User: A tyrosine on a helix stands out in this site on a PadR family transcriptional regulator from unclassified Candidatus Micrarchaeota.

The target is: MKAQESKALRRLKESLTTGNLWLSILTLLKKRDCYAYEISPLIKKQFGFEMNLIMGYLVLYKMEADGLISSYHMERKKYYKIIPFGKKQLENGKKLLTSTAARFG

The starting nanobody is: EVKLVESGGGLVQPGGSLRLSCAASGSLSRFIIVGWYRQTPGKQRDLVADILGQSITKYGDSVKGRFTISRDNTKNTVYLQMNSLKPEDTAVYYCYGLRLDDETYWGQGTQVTVSS

How do they meet?

Model: That tyrosine is the target's Tyr57, surrounded by the binder's CDR3 and Ile32 of CDR1. CDR2 covers target Tyr61, while the end of CDR3 and nearby framework meet target His73, Arg76 and Lys77. Numbering is sequential along each chain, not an antibody scheme. Every structure and effect on binding here is computed, not measured.

User: Each step mutates the best design so far. Does L98F make it a weaker binder?

Model: Yes, far weaker in the prediction. Leu98 in CDR3 lies against target Tyr57 and Lys78. With phenylalanine, the binder cannot be placed reliably, perhaps because the ring is too bulky.

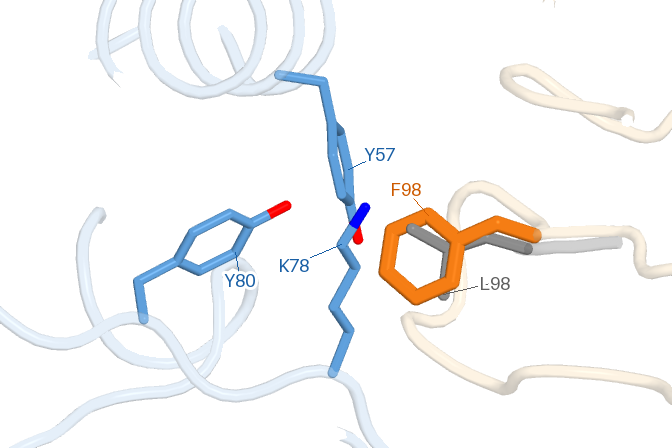
L98F near target Tyr57, Lys78 and Tyr80, with the old side chain gray, the new one orange and target residues blue. The close-ups each come from a single predicted structure, whose polar contacts are dashed; the text follows the consensus of the predictions, so the two can differ.

User: Explain briefly how I32F, I33N, L98F and L100D together change binding.

Model: They erode predicted binding severely, leaving no dependable pose. The original CDR1 and CDR3 side chains give hydrophobic cover to target Leu53, Ile54, Tyr57 and Tyr61. L98F is harmful alone, so the others' share is unknown.

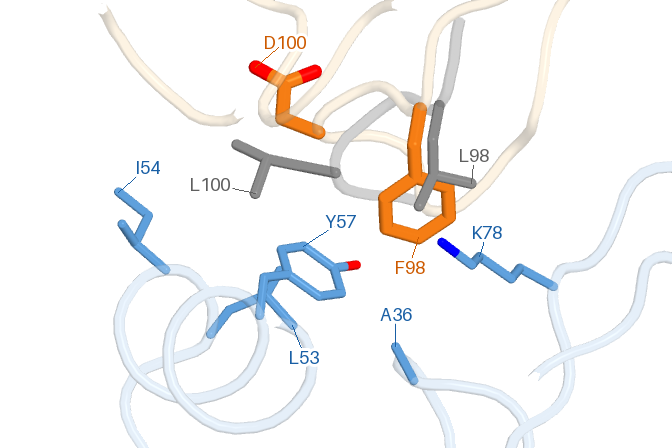
L98F and L100D near target Leu53, Ile54, Tyr57 and Lys78.

User: Does L52F favour binding or disfavour it?

Model: It favours predicted binding and is carried forward. Leu52 in CDR2 touches target Leu58 and Tyr61, and phenylalanine also reaches Tyr57. A ring spanning both tyrosines seems to outweigh the loss of some CDR3 hydrogen bonds.

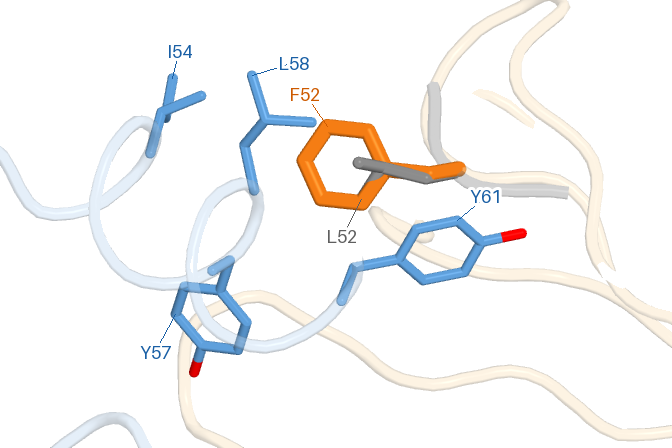
L52F beside target Tyr57, Leu58 and Tyr61.

User: Might D101V weaken the binder?

Model: It is predicted to be equivalent, so Asp101 stays. This CDR3 aspartate only grazes the target. Valine rests on target Tyr37 and makes a backbone hydrogen bond to Tyr57, but binder Leu100 loses its own, possibly an even trade.

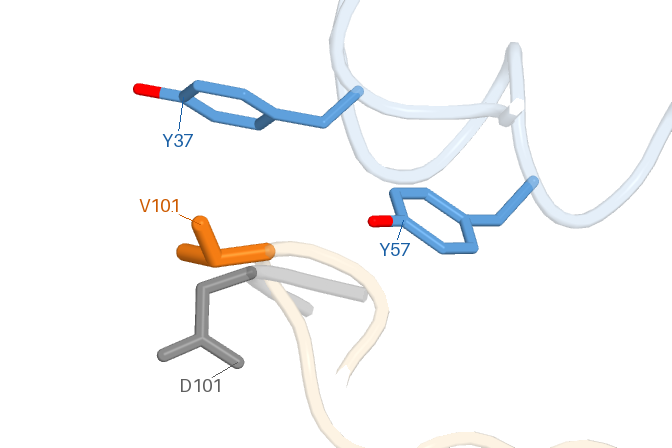
D101V beside target Tyr37 and Tyr57.

User: How do I32W, D50V, F52M and D102W change binding?

Model: They sharply erode modelled binding, and no trustworthy arrangement emerges. They remove the side chains through which binder Asp50 hydrogen-bonds to target Tyr61 and binder Asp102 to target Tyr57, while adding bulky tryptophans. No single mutation can be blamed.

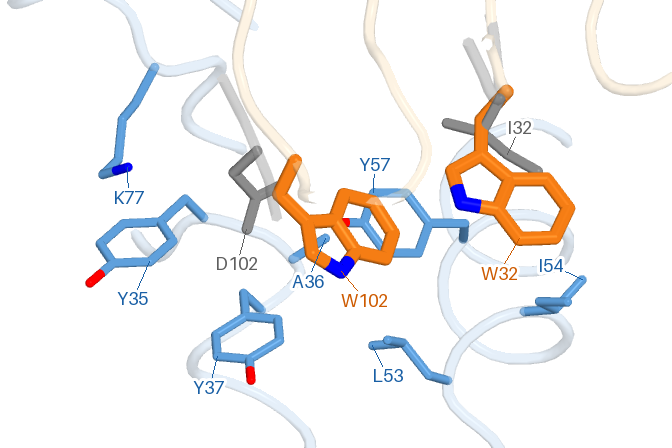
D102W and I32W, laid onto the earlier design's pose, near target Tyr35, Tyr37, Ile54 and Tyr57.

User: Is T57L favourable or unfavourable?

Model: Unfavourable, as computed. Binder Thr57 in CDR2 only brushes target Tyr61, as does leucine, so the contacts do not explain the drop.

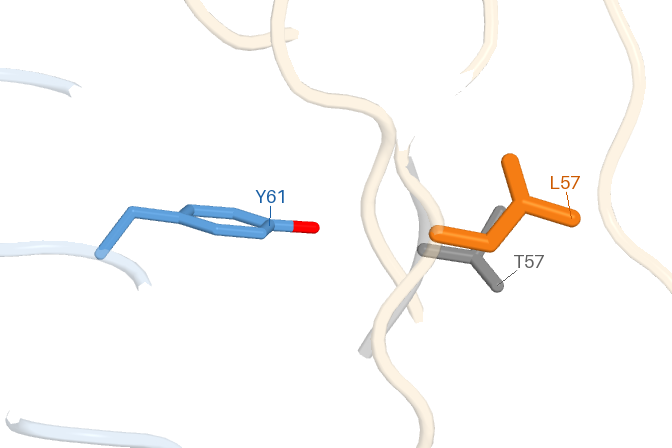
T57L beside target Tyr61.

User: Can you tell me if D102E makes a weaker binder?

Model: Yes, it is predicted to be weaker. Asp102 in CDR3 nestles among target Tyr35, Ala36, Tyr37 and Tyr57. Glutamate keeps the side-chain hydrogen bonds but loses packing against Ala36 and Tyr57, and the backbone bond to Tyr57. With charge unchanged, extra length is the likely problem.

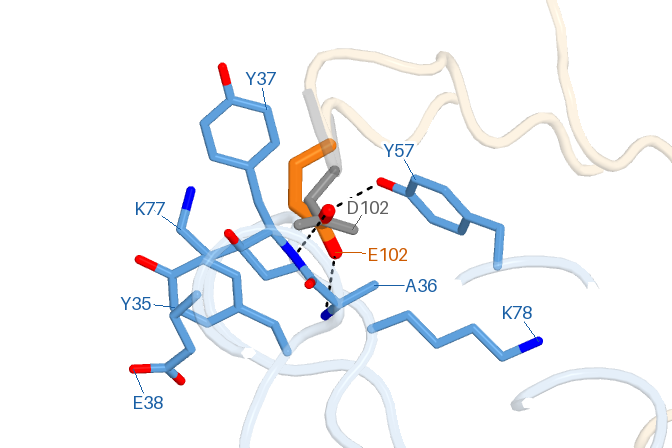
D102E among target Tyr35, Ala36, Tyr37 and Tyr57.

User: What does L98F do now that the binder has Phe52?

Model: It again erodes predicted binding greatly. The ring meets target Tyr57 and Lys78 as leucine does, but binder Ile32, Tyr96 and Asp102 lose their respective contacts with target Tyr57, His73 and Ala36. It may wedge the surfaces apart.

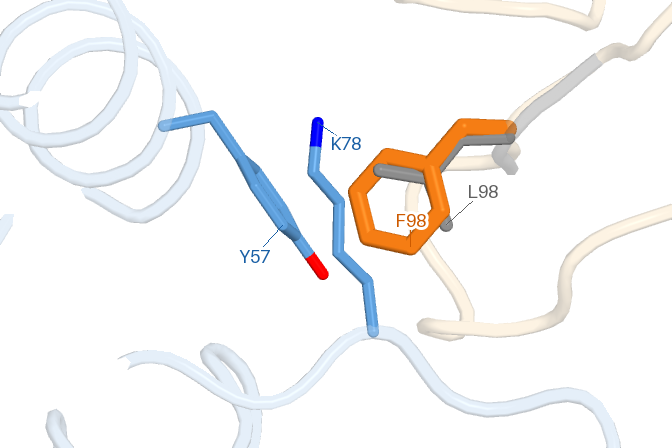
L98F beside target Tyr57 and Lys78.

User: Does K58R help binding or hinder it?

Model: Neither, it seems from the prediction, so Lys58 stays. Either side chain at this CDR2 position forms a salt bridge with target Glu64 while sitting near the like charge of target Lys78, so the electrostatic balance probably changes little.

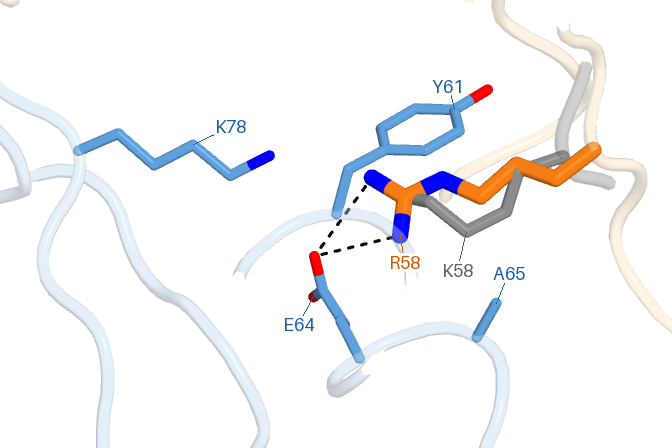
K58R near target Tyr61, Glu64 and Lys78.

User: Would D102S weaken binding?

Model: No, it is predicted to strengthen it, and it is kept. Serine preserves the hydrogen bonds to target Tyr57 and the Tyr37 backbone, with less packing there and a new contact with Lys77. Binder Arg99 regains its backbone bond to target Tyr57. A smaller polar group may let the loop settle better.

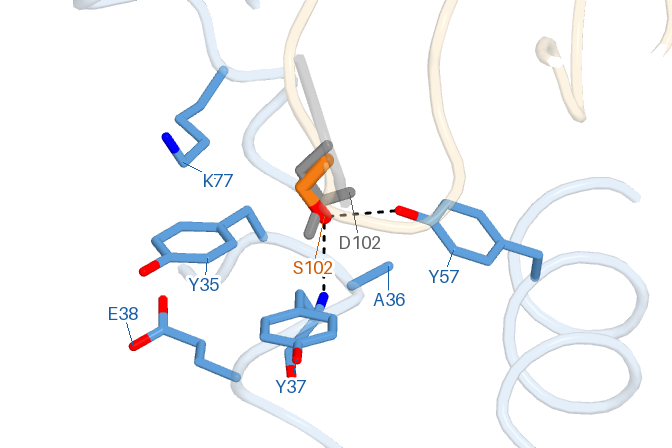
D102S among target Tyr35, Tyr37, Tyr57 and Lys77.

User: How does I32V change binding?

Model: It leaves expected binding about as is, and is not adopted. Valine still reaches target Tyr57, so isoleucine's extra carbon appears dispensable.

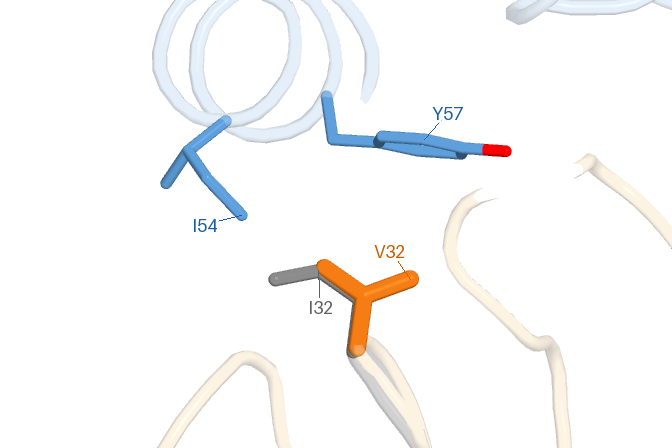
I32V beside target Ile54 and Tyr57.

User: Do R30I, Q54L, R99T and D101R favour binding or disfavour it?

Model: Neither, as modelled, and none is kept. Binder positions 30 and 54 make no lasting contact, and 99 bonds to target Tyr57 through its backbone, which threonine preserves. Binder Arg101 gains a hydrogen bond to target Tyr37, while binder Glu103 loses its salt bridge to target Arg76, perhaps cancelling the gain.

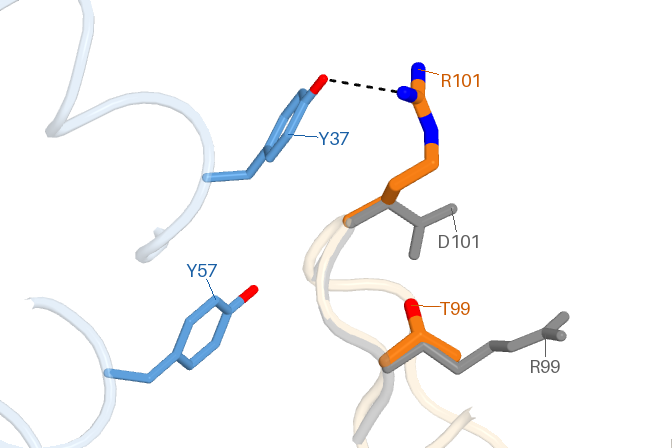
D101R and R99T beside target Tyr37 and Tyr57.

User: Is the binder weaker with I56Y, Y96S, S102E and T104Q?

Model: Yes, much weaker by prediction. Binder Tyr56 adds contacts with target Leu58 and Lys62, but binder Ser96 loses target His73, and Gln104 trades packing along the target's Arg76 to Lys78 stretch for His73. Binder Glu102 also gives up the hydrogen bonds to target Tyr57. That echoes D102E, though this step isolates no cause.

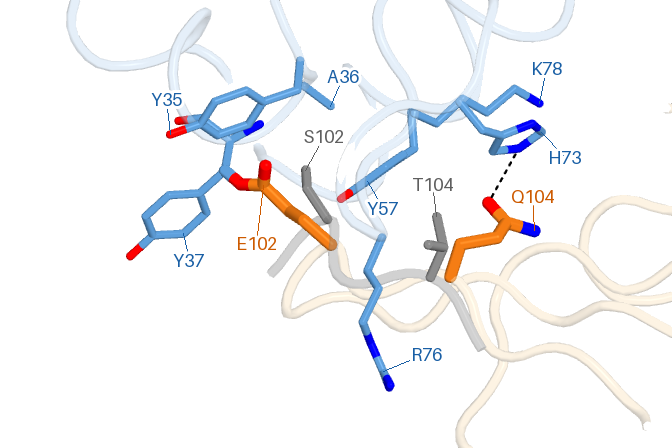
S102E and T104Q near target Tyr37, Tyr57, His73 and Arg76.

User: Explain what K58G, R99D, D101R and T104V do to binding.

Model: They boost predicted binding, and all are carried forward. Binder Gly58 gives up the salt bridge to target Glu64 but removes a positive charge near target Lys78. Val104 in CDR3 keeps the backbone pairing with target Arg76 and adds contact with His73. Binder Asp99 and Arg101 interact much as their predecessors do. Less repulsion and better packing are plausible reasons, but the credit belongs to the group.

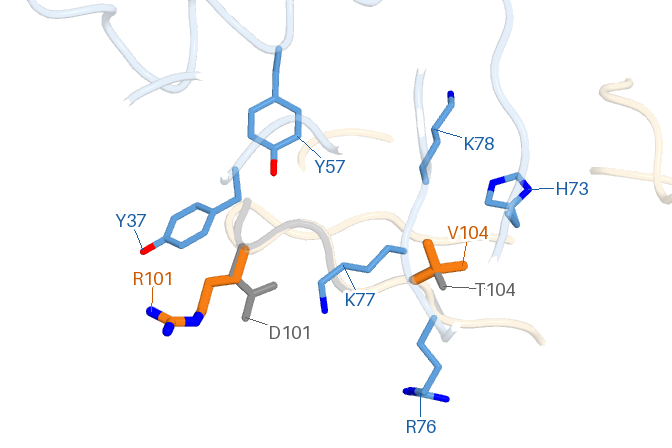
T104V and D101R near target Tyr37, His73, Arg76 and Lys77.

User: Does reverting with F52L favour binding or disfavour it?

Model: Neither, the prediction suggests, so Phe52 stays. Leucine now reaches target Tyr57 as well as Leu58 and Tyr61, which may be why the ring's earlier advantage disappears.

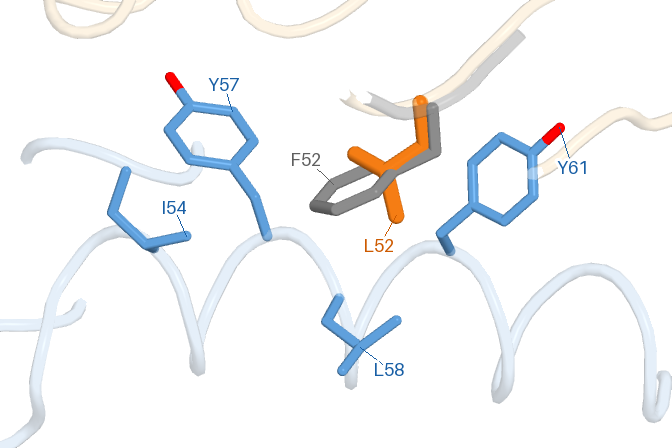
F52L beside target Tyr57, Leu58 and Tyr61.

User: I wonder whether S102V makes a weaker binder.

Model: Yes, far weaker as computed. Valine touches target Ala36 and Tyr57 but has no hydroxyl, and the hydrogen bonds to Tyr57 and the Tyr37 backbone vanish. Binder Leu98, Asp99 and Leu100 also lose interactions with target Tyr57, suggesting that serine positions the whole loop.

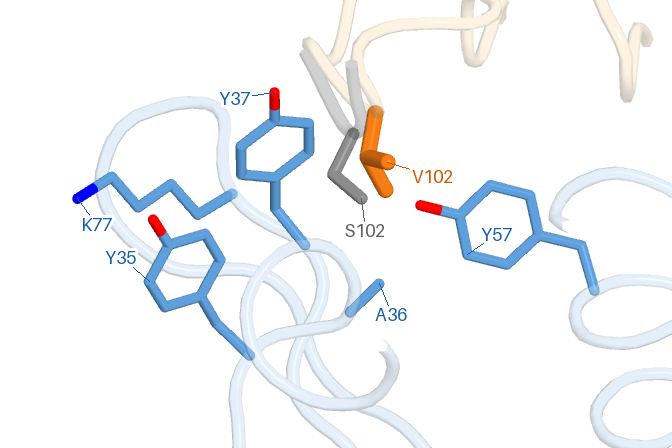
S102V among target Ala36, Tyr37 and Tyr57.

User: How do Y96K, L98E, D99V and R101D change binding?

Model: They erode predicted binding heavily. Binder Glu98 gains a salt bridge with target Lys78 but leaves Tyr57, and binder Val99 loses the backbone bond to that tyrosine. Binder Lys96 brings a like charge near target Lys78, while Asp101 gains a backbone bond to target Lys77. Uncovering the tyrosine may matter, but the effects cannot be separated.

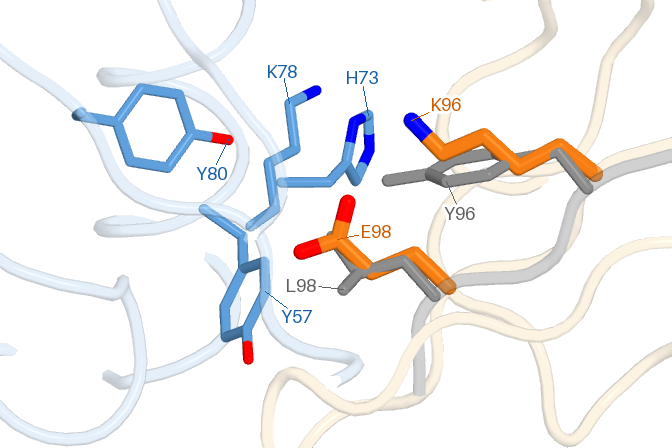
L98E and Y96K near target Tyr57, His73 and Lys78.

User: Which design is best overall?

Model: The one carrying L52F, K58G, R99D, D101R, D102S and T104V. It is predicted to bind far better than the start, with a confidently modelled interface.

Its sequence is: EVKLVESGGGLVQPGGSLRLSCAASGSLSRFIIVGWYRQTPGKQRDLVADIFGQSITGYGDSVKGRFTISRDNTKNTVYLQMNSLKPEDTAVYYCYGLDLRSEVYWGQGTQVTVSS

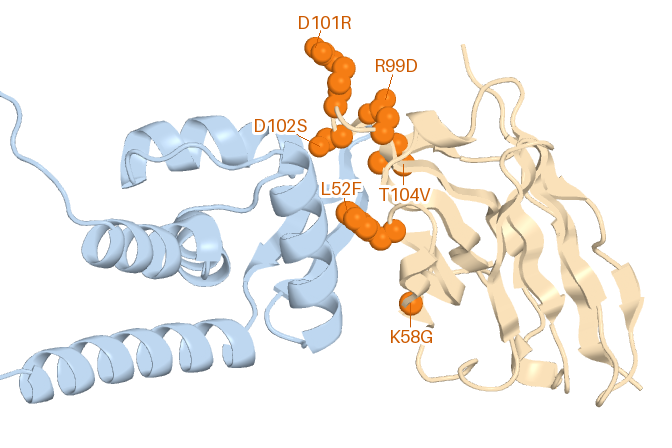
The final complex, with the target pale blue, the binder pale orange and side chains that differ from the start as orange spheres.

User: What does this target want from a binder?

Model: The predictions favour hydrophobic cover around target Tyr57 and Tyr61. On the binder, that means leucine at 98, isoleucine or valine at 32, and phenylalanine at 52, where leucine does as well in the final design. Binder Ile33, Leu100 and the hydrogen-bonding Asp50 complete this patch, though none is tested alone.

At binder position 102, they favour a small hydrogen-bonding side chain, with serine ahead of aspartate. Binder Tyr96, Glu103, Val104 and Trp106 hold the target's His73 to Lys78 stretch through packing, salt bridges and backbone pairing, while binder positions 99 and 101 tolerate varied side chains. The changes to avoid are a bulky ring at 98, a longer or nonpolar side chain at 102 and, for unclear reasons, leucine at binder position 57.